Q: The target is a bacterial C-methyltransferase domain-containing protein.

Target sequence: MANVSRLMYSRFQETLHYYHYTKDLLTAYLIKLYQQGEKTINIYGTGQLAEITYYAGIGTPLKLNAIISDDPSKEKFLGQQTISIENFLSQYSNYHNLSNQKIIILSTNNPERLTKEINKYKNISKNIKIINIESVLKTIT

Starting nanobody sequence: EVQLVESGGGLVQAGESLRLSCAASGSISSAFVMGWYRQPPGKQREGVAAIWNGGETGYAESVKGRFAISKANAKNTVYLQMNSLRPEDTAVYYCKVSRGSKSYWGQGTQVTVSS

The predicted pose of the binder on its target:
Amino acid sequence: MANVSRLMYSRFQETLHYYHYTKDLLTAYLIKLYQQGEKTINIYGTGQLAEITYYAGIGTPLKLNAIISDDPSKEKFLGQQTISIENFLSQYSNYHNLSNQKIIILSTNNPERLTKEINKYKNISKNIKIINIESVLKTIT
Amino acid sequence: EVQLVESGGGLVQAGESLRLSCAASGSISSAFVMGWYRQPPGKQREGVAAIWNGGETGYAESVKGRFAISKANAKNTVYLQMNSLRPEDTAVYYCKVSRGSKSYWGQGTQVTVSS
């Protein structure tokens, strides 16, 4: 019992360290993204990495536009309204003739489904840049 | 559920200005995109201006430099400032708000620009 409790406490401390370390790395990355001229971001996913990415972004001048979710049961995430991939893309496509702006999507999930759906919207697909957050973390660590 | 009420339309002379307002019955602070469409006489409805949740804006080429979209989240209101109006700007103007998986339309307000 005591050894199990000590191990659970140690894993809790490691999880907190990972969370804060990862958030600090992503905050620095997102500040650089802002310095390169980007002003808004979107987050794809609603897991732990999406949460860390969300709070990293709050530490920067970047503005969050949308949280995109594949899971219809997750209508809200971190107090924010989520949007489906399909509705996100269709709403941008509806305003296609009004916007030439780059659309930045920070992907915290496997982007396979997102990429497949983007390819259906040829009028906006060239304006969409997907940034794989796991890949970013591997590059800067 | 969001109800939208447009106001500020009317009859004006070419070169004059109008400010359209779109009052929402609910919070618009989390709306993904808000915009203005217009339907000229005998033509299809077309996009005029949009503002996204992150603050970026977009305009139809025919109105760039003359129209400005803005929002006041505290008032749940979206605005369209229309300057240097031309007869070809004559149309019914509609507000549209997209929130989550749903989109909401206003009933429209007539703008008529005489030469």

A: All the structures and effects on binding discussed here are computed predictions, not laboratory measurements.

Q: Numbering each chain sequentially, what does G54F in the binder's CDR2 do?

A: The mutant scores far below the starting design, which remains the running best. The backbone of G54 hydrogen-bonds to target N65, and with phenylalanine there the nanobody cannot be placed reliably. The ring may be too bulky, or the loop may need glycine's flexibility.

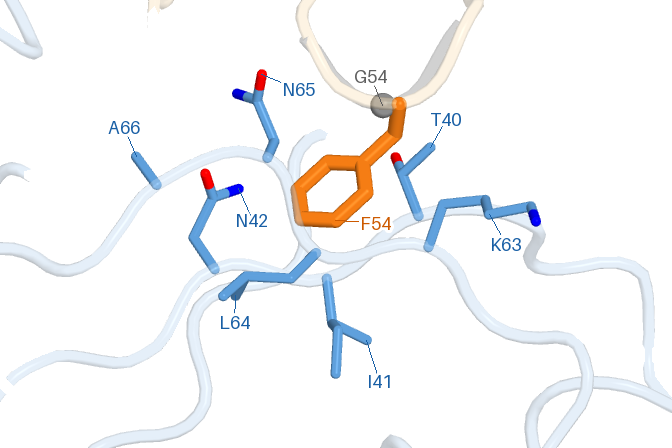
G54F laid onto the earlier pose near target T40, K63 and N65, with the old side chain gray, the new one orange and target residues blue. In every panel, a dashed line is a polar contact in that particular model; the text follows the consensus of the predictions, so the two can differ.

Q: What about G58E in CDR2 together with G100L in CDR3?

A: Predicted binding is reduced. G58 only grazes target L98, while G100 lightly brushes target Q81, T82, I83 and N87. Both replacements add bulk and restrict the backbone, but without a dependable model of the complex, the contacts cannot say which does the harm.

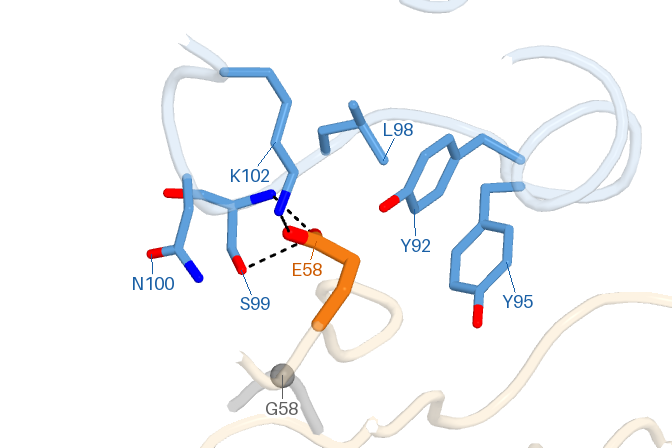
G58E with target Y95, L98 and S99.

Q: How do E56D and Y59F, both in CDR2, fare?

A: This mutant ranks higher and becomes the running best. The shorter aspartate keeps glutamate's charge, its hydrogen bond to target T40 and its contact with target T40 and Q101. Position 59 loses a hydroxyl but still pairs backbone to backbone with target L98. These unchanged contacts leave the gain unexplained.

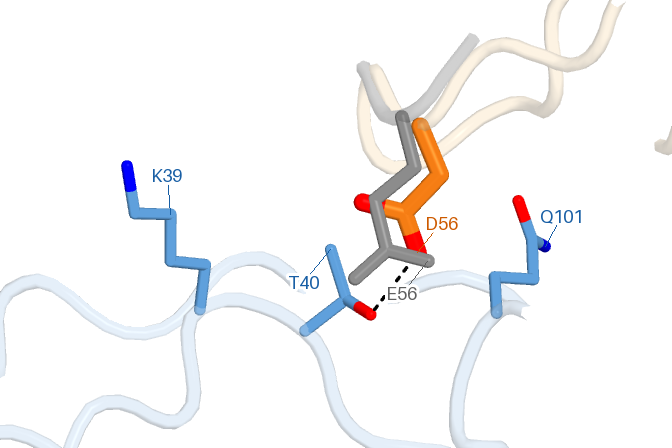
E56D beside target K39, T40 and Q101.

Q: And G58S on top of those?

A: Computed binding goes up, so S58 is carried forward. Where glycine skimmed target L98 and S99, serine rests against target L98 and Q101 and hydrogen-bonds to the latter. Binder W52 gains contact with target Q91, and the backbone pairing of F59 moves from target L98 to S99. A small polar side chain seems to fit this target loop, where the longer, charged glutamate may not.

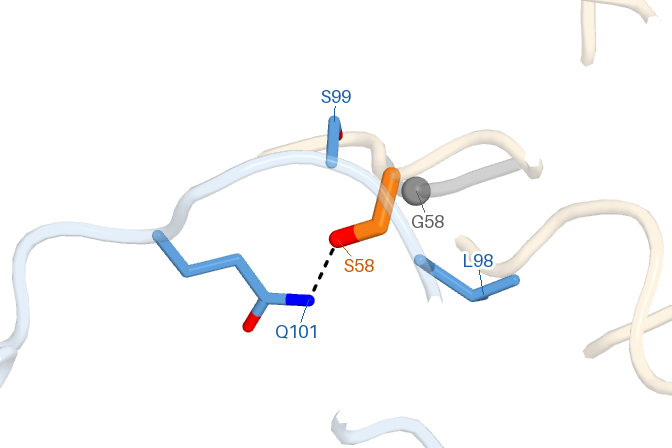
G58S with target L98, S99 and Q101.

Q: What happens with W52I in CDR2 and K96E in CDR3?

A: The mutant ranks far lower than the running best. W52 lies against target Q91, Y92, Y95 and Q101, while K96 just reaches target N94 and Y95. After the replacements, no trustworthy binding mode emerges. Isoleucine probably cannot cover the surface that tryptophan's broad ring does, though the charge reversal could also contribute.

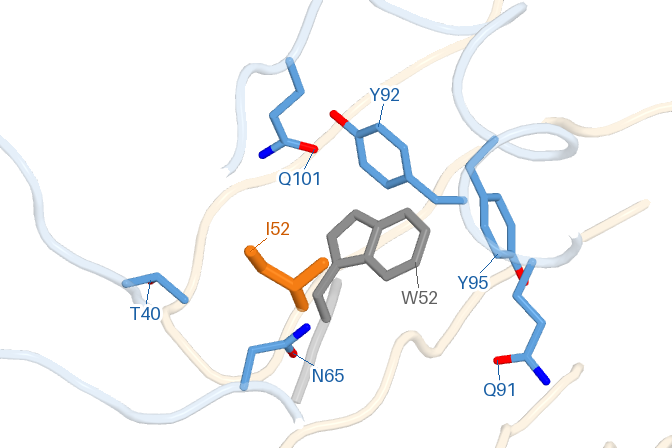
W52I among target Q91, Y92, Y95 and Q101.

Q: Suppose F32Y in CDR1 is paired with F59Y in CDR2?

A: Predicted binding is greatly reduced. F32 nestles among target A66, I83, F88, Q91 and Y92, a largely hydrophobic patch, and F59 bonds to target S99 through its backbone. The mutant's placement is uncertain. Burying a hydroxyl at 32 is a plausible cause, since the starting design accommodates Y59, but neither replacement is isolated.

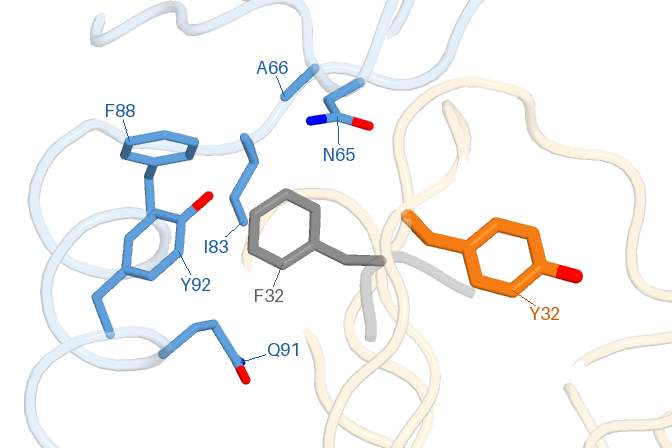
F32Y with target A66, I83, F88 and Y92.

Q: What does G54S do in CDR2?

A: It scores below the running best. Serine keeps the backbone hydrogen bond to target N65 and adds close contact with it. However, binder N53 loses its packing against that asparagine, D56 its packing against target T40, and F59 a hydrogen bond to target S99. Even a small side chain appears to nudge the loop out of place.

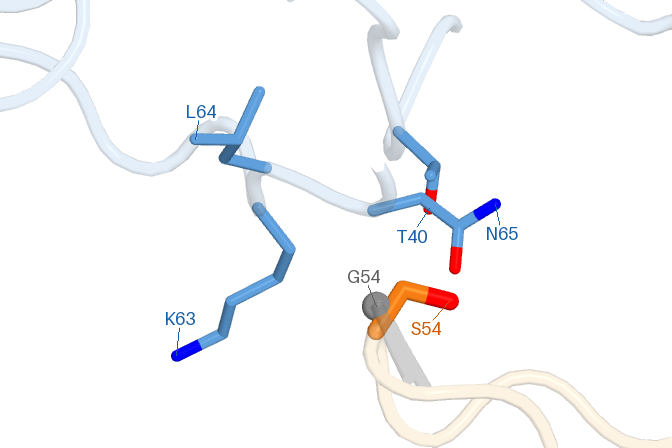
G54S near target T40, K63, L64 and N65.

Q: And G54N at the same position?

A: Computed binding goes down sharply. In place of glycine's backbone bond to target N65, there is no reliable arrangement to inspect. Asparagine can often adopt backbone shapes typical of glycine, so taken with serine and phenylalanine, this suggests a shortage of room.

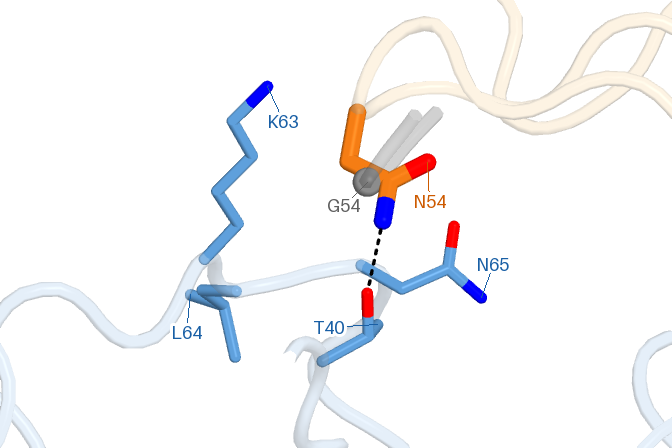
G54N near target T40, K63, L64 and N65.

Q: How about S98H and S103D in CDR3?

A: Predicted binding is improved, and both join the running best. Histidine keeps serine's hydrogen bond to target Q91 and also leans against target N87 and Q91. D103 turns a faint contact with that glutamine into a hydrogen bond, and binder K96 now bonds to it too. Glutamine can both donate and accept hydrogen bonds, so this polar network may explain the gain, which belongs to the pair.

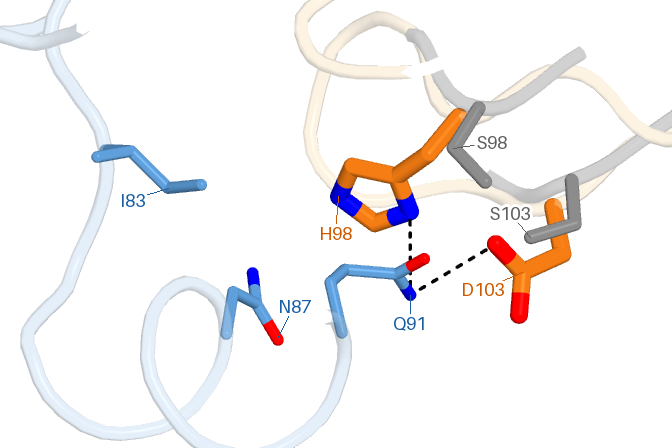
S98H and S103D with target I83, N87 and Q91.

Q: What comes of N53R with D56G in CDR2?

A: The mutant ranks lower. Arginine retains the hydrogen bond from its backbone to target N65 and reaches target Q80 for another, but gives up asparagine's bond to the N65 backbone and its snug fit there. Glycine loses aspartate's hydrogen bond and packing with target T40. The new bond apparently does not repay these losses.

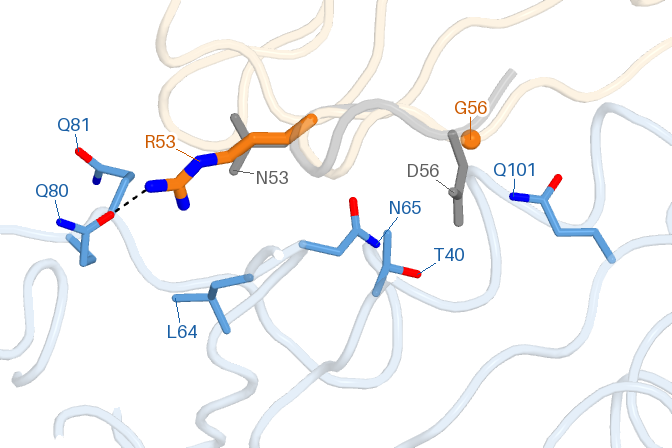
N53R and D56G with target T40, N65 and Q80.

Q: What about F32Q in CDR1 with F59Y in CDR2?

A: This scores far below the running best. Glutamine keeps contact with target I83 but leaves the rest of phenylalanine's patch, bonding to the backbone of target Q81 and T82. Y59 loses the backbone bonds to target S99. Binder W52 trades target Y95 for N65 and F88, and N53 loses its hydrogen bonds to target N65. A polar side chain at 32 likely anchors poorly, although Y59 again clouds the attribution.

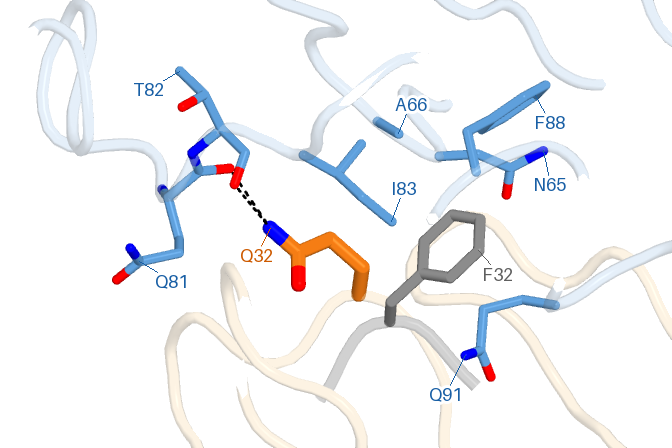
F32Q with target Q81, T82, I83 and F88.

Q: How does G35L in CDR1 do alongside S101D in CDR3?

A: Computed binding goes down. Leucine presses against target Y95, which glycine hardly reached, but binder A50 and W52 lose their contact with that ring. D101 hydrogen-bonds to target N87 just as serine did. Leucine may displace better partners for the tyrosine, though a cost from the added charge cannot be excluded.

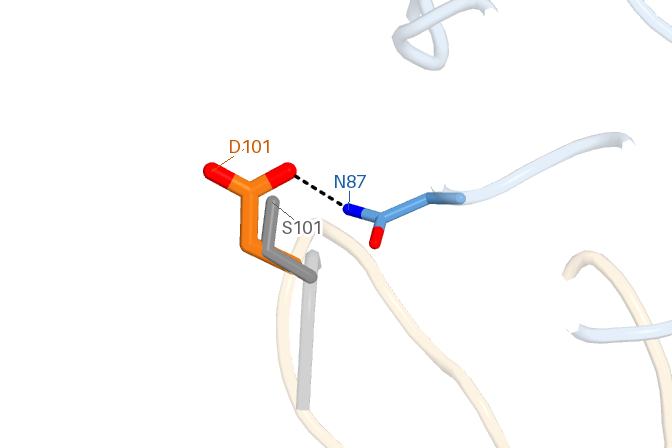
S101D beside target N87.

Q: And the CDR3 replacement S101F alone?

A: It ranks lower than the running best. Phenylalanine cannot make serine's hydrogen bond to target N87 and instead lies against target E75, probably a poor partner for a hydrophobic ring. New contacts from binder Y37 to target N94 and binder K64 to target S99 do not seem to compensate.

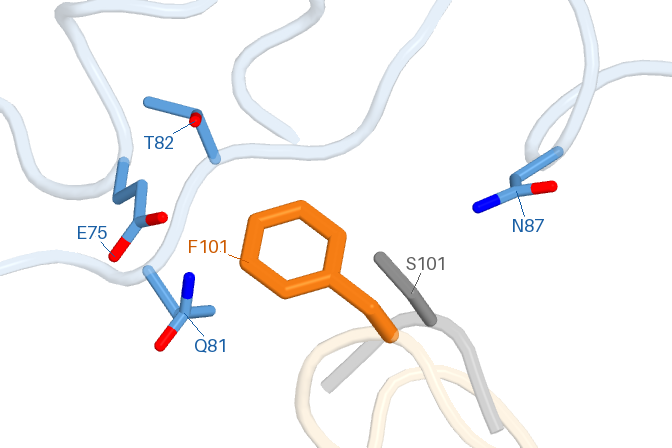
S101F with target E75, Q81, T82 and N87.

Q: What is the effect of V33P in CDR1 with F59L in CDR2?

A: Predicted binding is much reduced. Proline keeps valine's contact with target Q91 but not Y95, and L59 loses the backbone bonds to target S99. The nanobody shifts, taking F32 away from target F88, Q91 and Y92. Proline may distort the backbone next to F32, or leucine may support CDR2 less well.

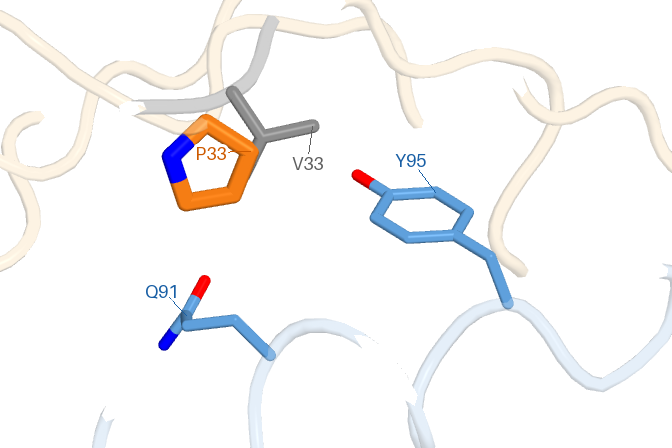
V33P with target Q91 and Y95.

Q: What does G35R in CDR1 do?

A: The mutant ranks far lower. Glycine only brushed target Y95, whereas arginine hydrogen-bonds to target Q91, including its backbone. Binder H98 gains a bond to target N87, but K96 and D103 lose theirs to target Q91. The long, positive side chain appears to break up the CDR3 network.

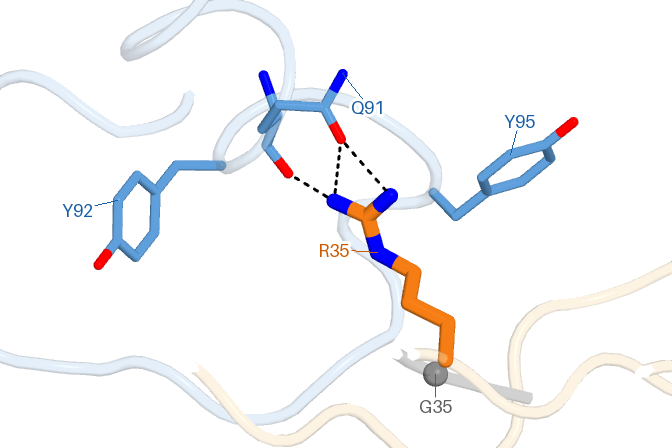
G35R with target Q91, Y92 and Y95.

Q: Which design is best overall?

A: The one carrying E56D, G58S, Y59F, S98H and S103D. It scores far above the starting design, and its interface is predicted with confidence.

Final sequence: EVQLVESGGGLVQAGESLRLSCAASGSISSAFVMGWYRQPPGKQREGVAAIWNGGDTSFAESVKGRFAISKANAKNTVYLQMNSLRPEDTAVYYCKVHRGSKDYWGQGTQVTVSS

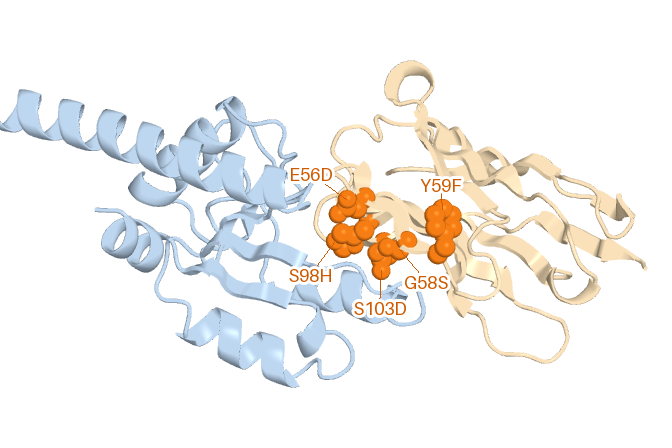
The final complex, with the target pale blue, the binder pale orange and the side chains that differ from the start as orange spheres.

Q: What does this target want from a binder?

A: The predictions favor an aromatic core: phenylalanine at binder position 32 in the patch around target I83 and F88, and tryptophan at 52 against target Q91, Y92 and Y95. Binder V33, Y37 and A50 help enclose that last tyrosine.

Around the core they favor closely fitted hydrogen bonds. In CDR2, N53 and G54 hold target N65, D56 meets target T40, and the backbone of F59 pairs with target S99, while a small serine at 58 rests against target L98. In CDR3, K96, H98 and D103 converge on target Q91, and S101 bonds to target N87.

The clearest things to avoid are a side chain at binder position 54, arginine at 35 and phenylalanine at 101. Paired replacements also argue, less directly, against polarity at 32, proline at 33, leucine at 35 and a smaller residue at 52. A new contact tends not to improve predicted binding when it displaces those already holding the interface together.